# Designing a minibinder against a tail assembly chaperone

The target is a tail assembly chaperone from Actinomycetes.

Target sequence: MSDNRFRVHVGGDLSGNVVVGANNTVTNAPVRLTAGEADDLAALFARLRAQLGAEDDAARAKVDDLEEAITDGEPDLATMESVRNWFGRRMPRLAASVSELILNPVVTKLVGAAGAGLAAEFTRRFGG

The site is mostly helical, with an acidic patch and loop at one end and a basic edge around a tryptophan at the other. The binder, a 64-residue minibinder, meets it mainly through the second of two helices.

Starting binder sequence: NSFSIRELRRLVRLQMRIADRIARAALRAAGGDEEERERIEEMFDEERRDLRRILRELDALEAQ

All structures and binding outcomes here are computed predictions, not measurements.

## The middle of helix 2 and its polar flanks

Round 1 makes three substitutions in the binder: glutamate 34 to asparagine, arginine 37 to alanine and aspartate 45 to isoleucine. Glu34 grazes target Arg89, and Arg37 has no lasting partner. Asp45 forms a salt bridge with target Lys62 and a hydrogen bond to Ser82, but sits near the negative Asp65.

In the prediction, the trio appears to boost binding, and it becomes the running best. The binder shifts, Asn34 rests against target Arg89, Ala37 brushes it, and Ile45 nestles among target Lys62, Asp65, Thr79 and Ser82. Trading charge repulsion for nonpolar packing plausibly helps, though this round cannot apportion credit.

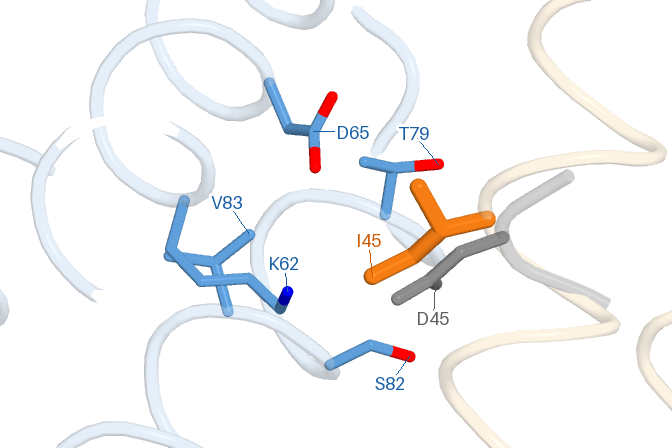
Aspartate 45 to isoleucine, with the old side chain gray, the new one orange, and target Lys62, Asp65, Thr79, Ser82 and Val83 blue. Each close-up shows one of several predicted models, with close polar atoms joined by dashes; the description keeps to bonds found in a majority of the models.

Round 2 changes glutamate 41 to tryptophan. Binder Glu41 lies against target Ser82, hydrogen-bonds to Asn85 and pairs with Arg89. With this substitution, predicted binding suffers badly. No reliable placement emerges, perhaps because the bulky ring fits poorly among these polar neighbours.

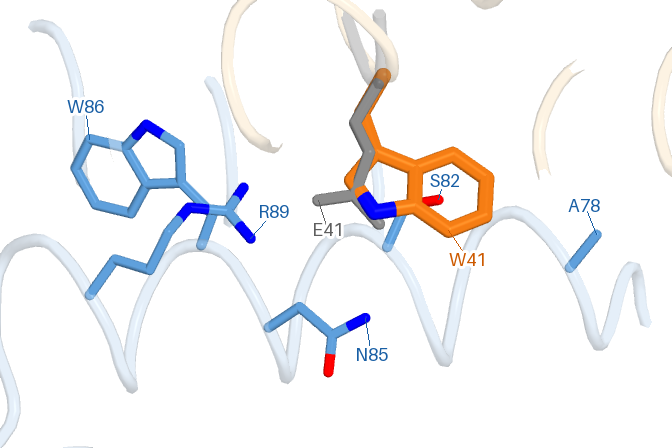
Glutamate 41 to tryptophan, overlaid on the earlier pose near target Ser82, Asn85 and Arg89.

Round 3 takes arginine 48 to serine. Binder Arg48 lies against target Asp76 and Ala78, forming a salt bridge with the aspartate. The computed outcome, relative to the running best, is a large loss. The complex becomes uncertain, and serine probably lacks both the reach and the charge to engage Asp76.

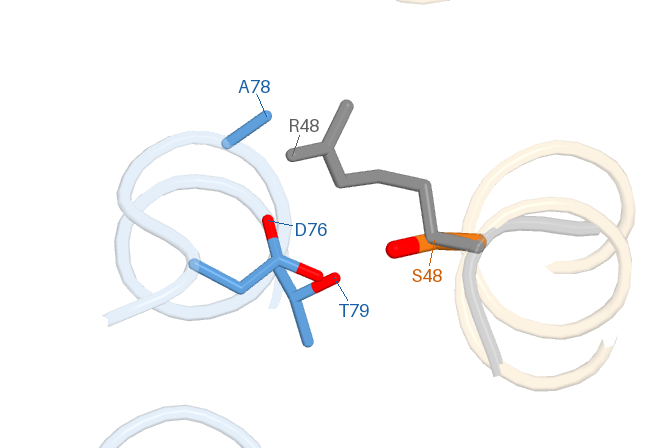
Arginine 48 to serine, overlaid on the earlier pose near target Asp76, Ala78 and Thr79.

Round 4 changes arginine 52 to leucine, where the binder bridges target Glu68 and Asp76. The model says this greatly weakens the interface. It finds no convincing arrangement, likely because leucine offers nothing to either carboxylate.

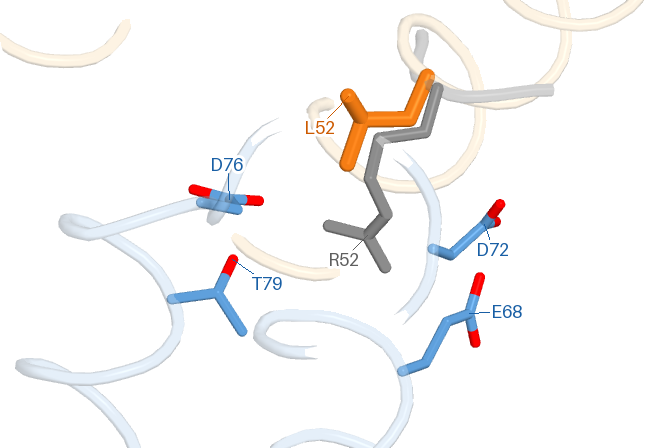
Arginine 52 to leucine, overlaid on the earlier pose near target Glu68 and Asp76.

Round 5 turns isoleucine 45 to threonine, amid target Lys62, Asp65, Thr79 and Ser82. As modelled, this appears to compromise binding. In a shifted pose, Thr45 only skims the last three. Both side chains are beta-branched, so the comparison suggests that isoleucine's extra nonpolar bulk matters.

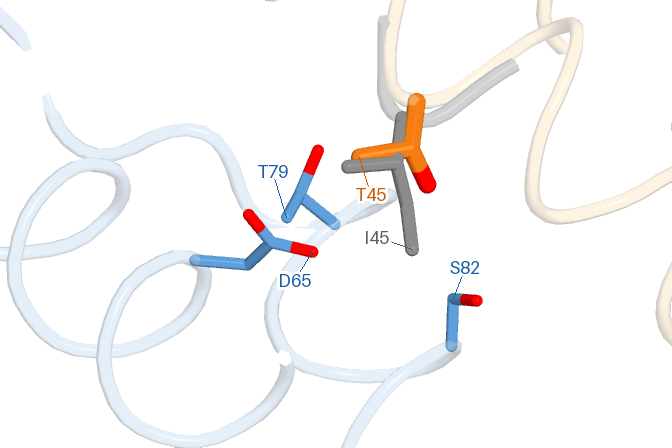
Isoleucine 45 to threonine in the new pose, beside target Asp65, Thr79 and Ser82.

Round 6 changes arginine 49 to glutamate. Binder Arg49 forms a salt bridge with target Asp65. Here, expected binding suffers severely. No trustworthy pose results, but replacing an attraction with a repulsion is the likely cause.

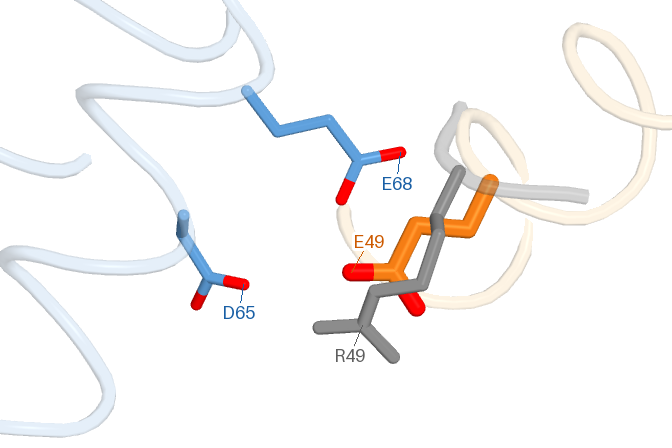
Arginine 49 to glutamate, overlaid on the earlier pose near target Asp65 and Glu68.

Round 7 combines glutamate 41 to tyrosine, glutamate 42 to aspartate and phenylalanine 44 to proline. Binder Glu41 meets target Ser82, Asn85 and Arg89, binder Glu42 pairs with target Lys62, and Phe44 makes no consistent contact. Against the running best, the predicted result is a heavy loss, with no dependable placement. A mid-helix proline removes a backbone hydrogen bond and is a natural suspect, but any of the three could contribute.

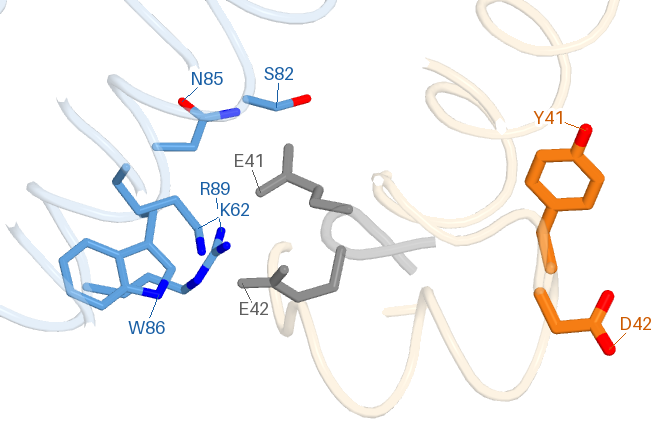
Glutamate 41 to tyrosine and glutamate 42 to aspartate, overlaid on the earlier pose near target Lys62, Ser82, Asn85 and Arg89.

Round 8 changes alanine 37 to methionine, at a position that brushes target Arg89. The model says binding stays about the same, and alanine is kept. Met37 also just brushes Arg89, while a shift trades contacts elsewhere. The longer side chain seems to find little to grip.

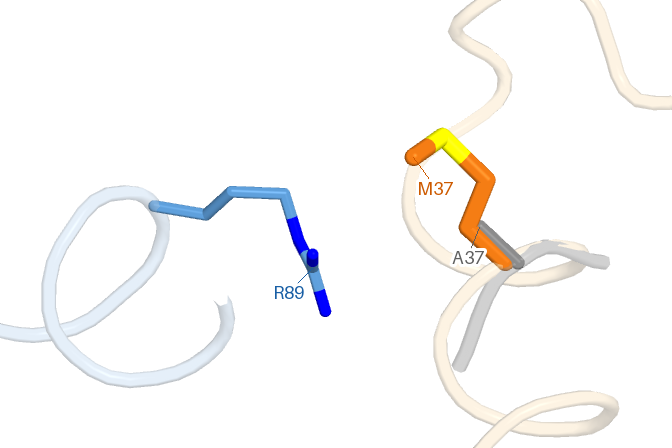
Alanine 37 to methionine in the new pose, beside target Arg89.

Round 9 tries glutamate 41 to tyrosine alone, replacing the partner of target Ser82, Asn85 and Arg89. In the calculation, this appears to impair binding. The binder adopts a different pose, with Tyr41 against Ser82 and the glutamate's polar bonds gone. Aromatic rings seem ill suited here, and the steeper fall in round 7 suggests that one or both of its other substitutions add harm.

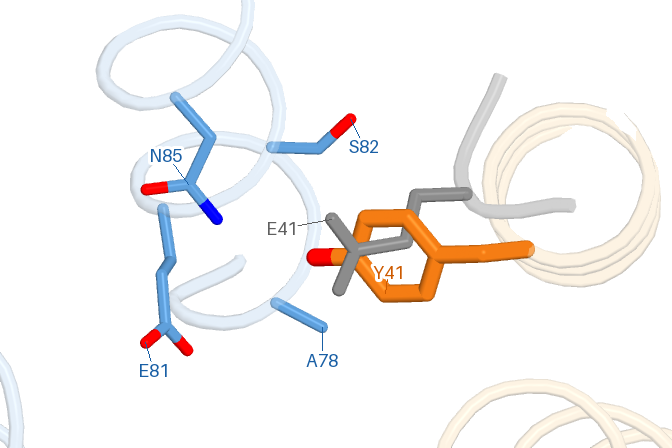
Glutamate 41 to tyrosine in the new pose, beside target Ala78, Glu81, Ser82 and Asn85.

## Helix 1 and the edges of the site

Round 10 changes aspartate 20 to alanine in helix 1. Binder Asp20 pairs with target Arg125 while lying near the like-charged Glu121. On this substitution, modelled binding suffers greatly. The binder cannot be placed with confidence, which suggests that the salt bridge is worth more than the nearby repulsion costs.

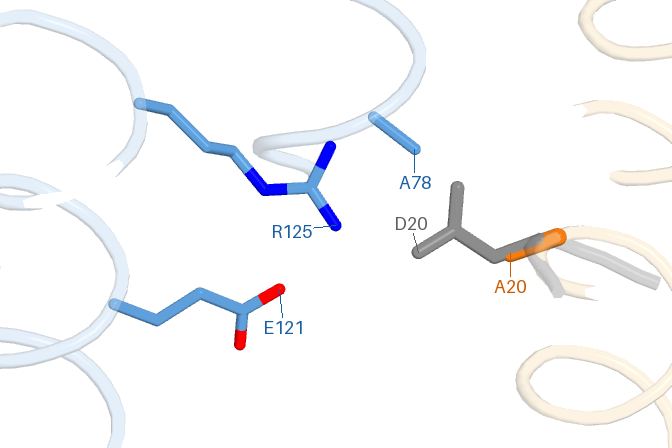
Aspartate 20 to alanine, overlaid on the earlier pose near target Glu121 and Arg125.

Round 11 takes leucine 55 to arginine, toward the end of helix 2, where Leu55 has no regular contact with the target. The predicted outcome against the running best is a large gain, and the substitution is carried forward. The pose adjusts, and Arg55 hydrogen-bonds to the backbone of target Asp72 and Glu74. Arginine is long and donates hydrogen bonds from its tip, so it probably anchors a loop that leucine cannot engage.

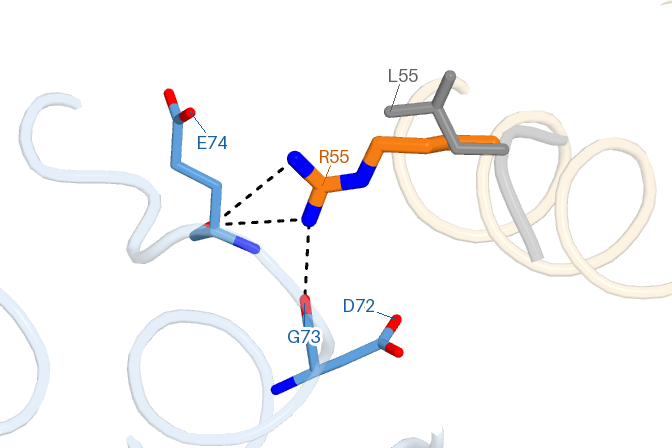
Leucine 55 to arginine in the new pose, beside target Asp72, Gly73 and Glu74.

Round 12 changes glutamate 42 to tyrosine. Binder Glu42 now pairs with target Lys62 and hydrogen-bonds to Trp86. The model says this weakens the interface. Tyr42 makes only glancing contact with Lys62, so the ring apparently gives up polar bonds without gaining useful packing.

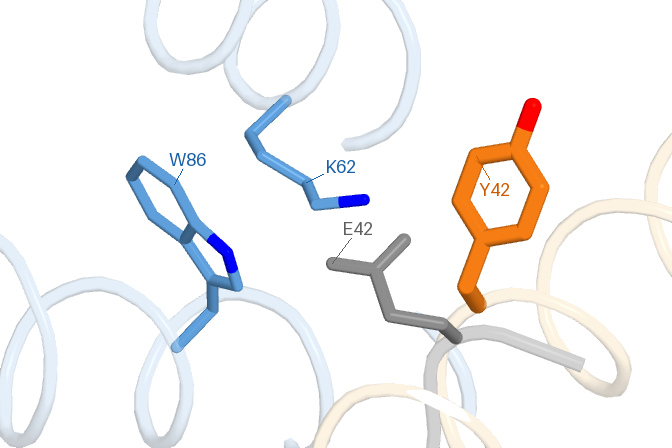
Glutamate 42 to tyrosine, beside target Lys62 and Trp86.

Round 13 turns methionine 16 to histidine in helix 1, where Met16 lightly touches target Asp76. As computed, this appears to compromise binding severely. His16 touches Asp76 just as lightly, so its own contacts do not explain the result. The cost may be indirect, since the pose shifts and binder Arg52 loses packing against target Ala69 and Asp76 and its hydrogen bond to Thr79.

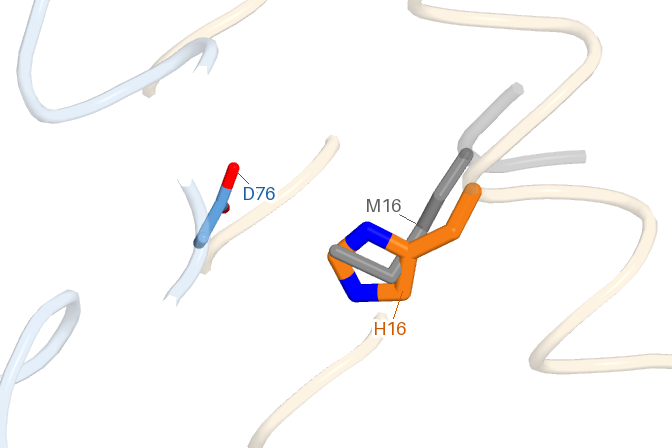
Methionine 16 to histidine, beside target Asp76.

Round 14 changes glutamate 38 to valine in helix 2. Binder Glu38 lies against target Trp86, Arg89 and Arg90, with a hydrogen bond to the first and a salt bridge to the last. With this substitution, predicted binding improves, giving a new running best.

Val38 sits against both arginines. As the pose shifts, binder Asn34 gains a hydrogen bond to target Arg89, binder Ala37 settles against that same residue, and binder Glu42 leans on target Trp86. Closer packing seems to outweigh the salt bridges lost at binder positions 38, 41 and 42. Exposed charge pairs compete with water and can be worth less than they look.

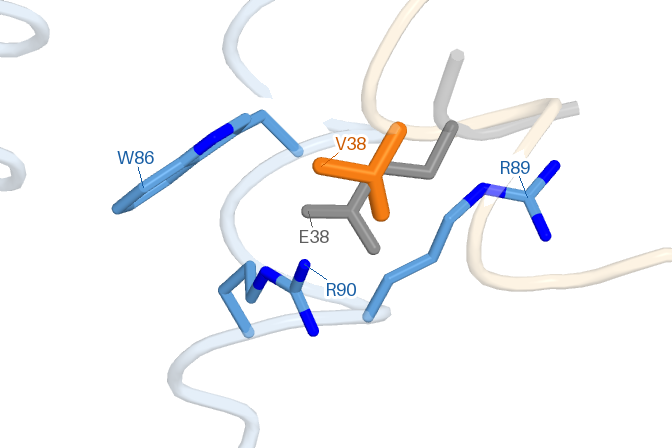
Glutamate 38 to valine, beside target Trp86, Arg89 and Arg90.

Round 15 takes alanine 23 to arginine, at a helix 1 position with no stable target contact. Compared with the running best, the modelled outcome is a large loss. There is no credible pose to explain it, though arginine might crowd the binder's own helices or the nearby target surface.

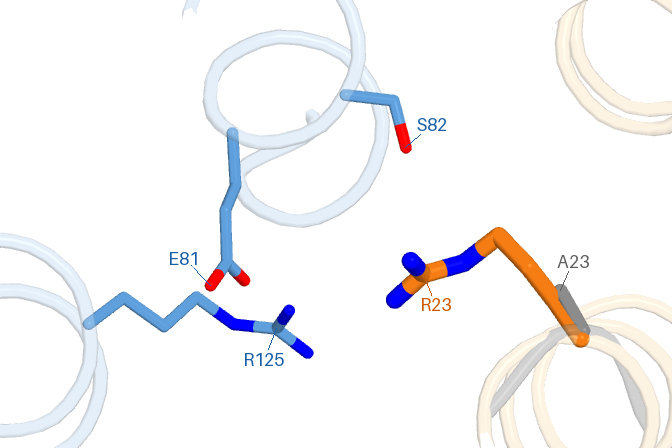
Alanine 23 to arginine, overlaid on the earlier pose near target Glu81, Ser82 and Arg125.

Round 16 changes alanine 60 to glutamate near the binder's C-terminus, where Ala60 has no persistent partner. The model says the interface is about as strong as before, so alanine stays. Glu60 grazes target Thr25, and binder Arg53 picks up a salt bridge with target Glu68. These peripheral contacts seem to add little.

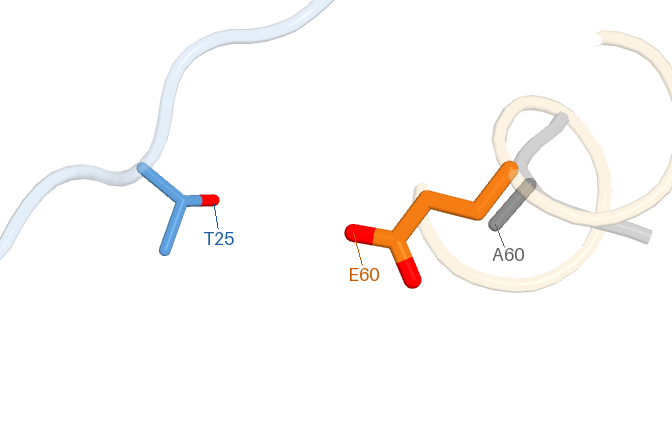
Alanine 60 to glutamate in the new pose, beside target Thr25.

## The acidic patch around target Asp76

Round 17 changes arginine 52 to tryptophan. Binder Arg52 now fits against target Glu68, Ala69 and Asp76, bridging both acids and hydrogen-bonding to Thr79. In the prediction, the substitution appears to damage binding greatly, and the placement is uncertain. Together with round 4, this suggests that hydrophobic bulk cannot replace the charged network.

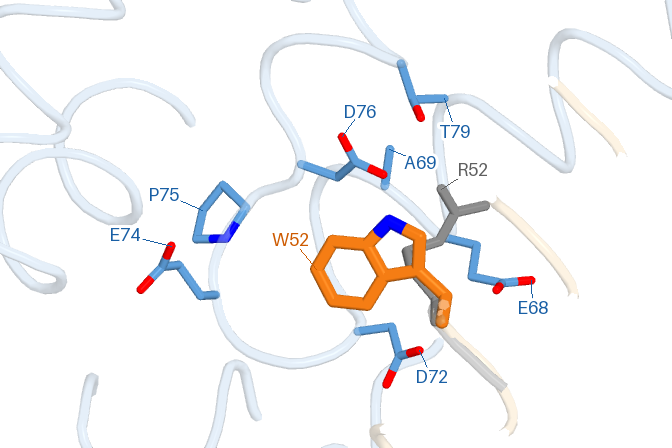
Arginine 52 to tryptophan, overlaid on the earlier pose near target Glu68, Ala69, Asp76 and Thr79.

Round 18 combines alanine 37 to arginine, glutamate 42 to histidine and arginine 52 to lysine. Beforehand, Ala37 rests on target Arg89, Glu42 engages target Trp86, and Arg52 holds the network just described. For this combination, computed binding suffers heavily.

Arg37 puts a positive charge against target Arg89, His42 hydrogen-bonds to target Lys62, and Lys52 keeps only target Asp76. Binder Asp20 also loses its salt bridge, and binder Arg55 its hold on the loop. Both repulsion and a thinner network may contribute, but the substitutions cannot be judged separately.

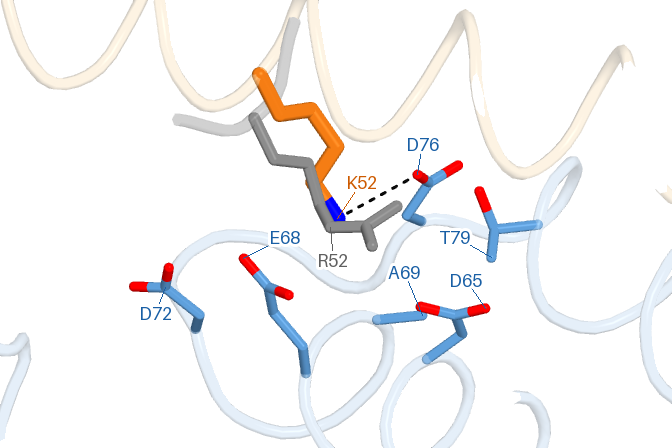
Arginine 52 to lysine, beside target Glu68, Ala69, Asp76 and Thr79.

Round 19 changes arginine 48 to lysine, where the binder pairs with target Asp76. The predicted outcome against the running best is a loss. Lys48 keeps that salt bridge, but the pose shifts, breaking the links from binder Asp20 to target Arg125 and from binder Arg55 to target Glu74. Arginine's length and shape may help position the whole binder in a way that charge alone does not.

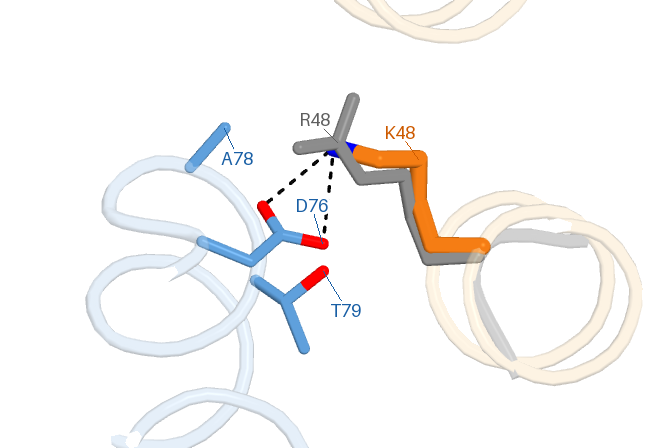
Arginine 48 to lysine in the new pose, beside target Asp76, Ala78 and Thr79.

## The interface as a whole

The overall best is the design from round 14, which carries Asn34, Ala37, Val38, Ile45 and Arg55. It is predicted to bind far better than the start, with a confidently modelled interface.

Final binder sequence: NSFSIRELRRLVRLQMRIADRIARAALRAAGGDNEEAVRIEEMFIEERRDLRRIRRELDALEAQ

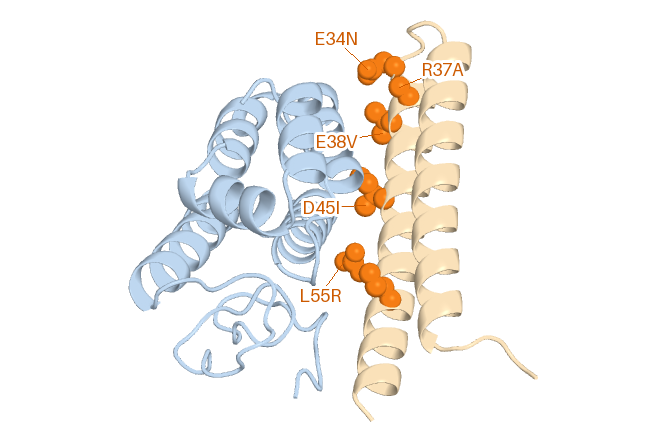
The final complex, with the target pale blue, the binder pale orange and the side chains that differ from the start as orange spheres.

The predictions favor arginines facing the target's acidic end: binder Arg48 for target Asp76, Arg49 for target Asp65, Arg52 for target Glu68, Asp76 and Thr79, and Arg55 for the loop backbone. Binder Arg56 also pairs with acids there, though it is never varied.

In the middle they favor a nonpolar isoleucine at binder position 45, and at the basic edge a compact valine at 38, accompanied by Asn34 and Ala37. They also favor keeping hydrogen-bonding glutamates at 41 and 42, and an aspartate at 20 for target Arg125.

They argue against aromatic rings at binder positions 41, 42 and 52, leucine at 52, threonine at 45, a reversed charge at 49, and serine or even lysine at 48. Binder Met16 and Ala23 are also best kept, since replacing them is predicted to be costly even though they hardly meet the target.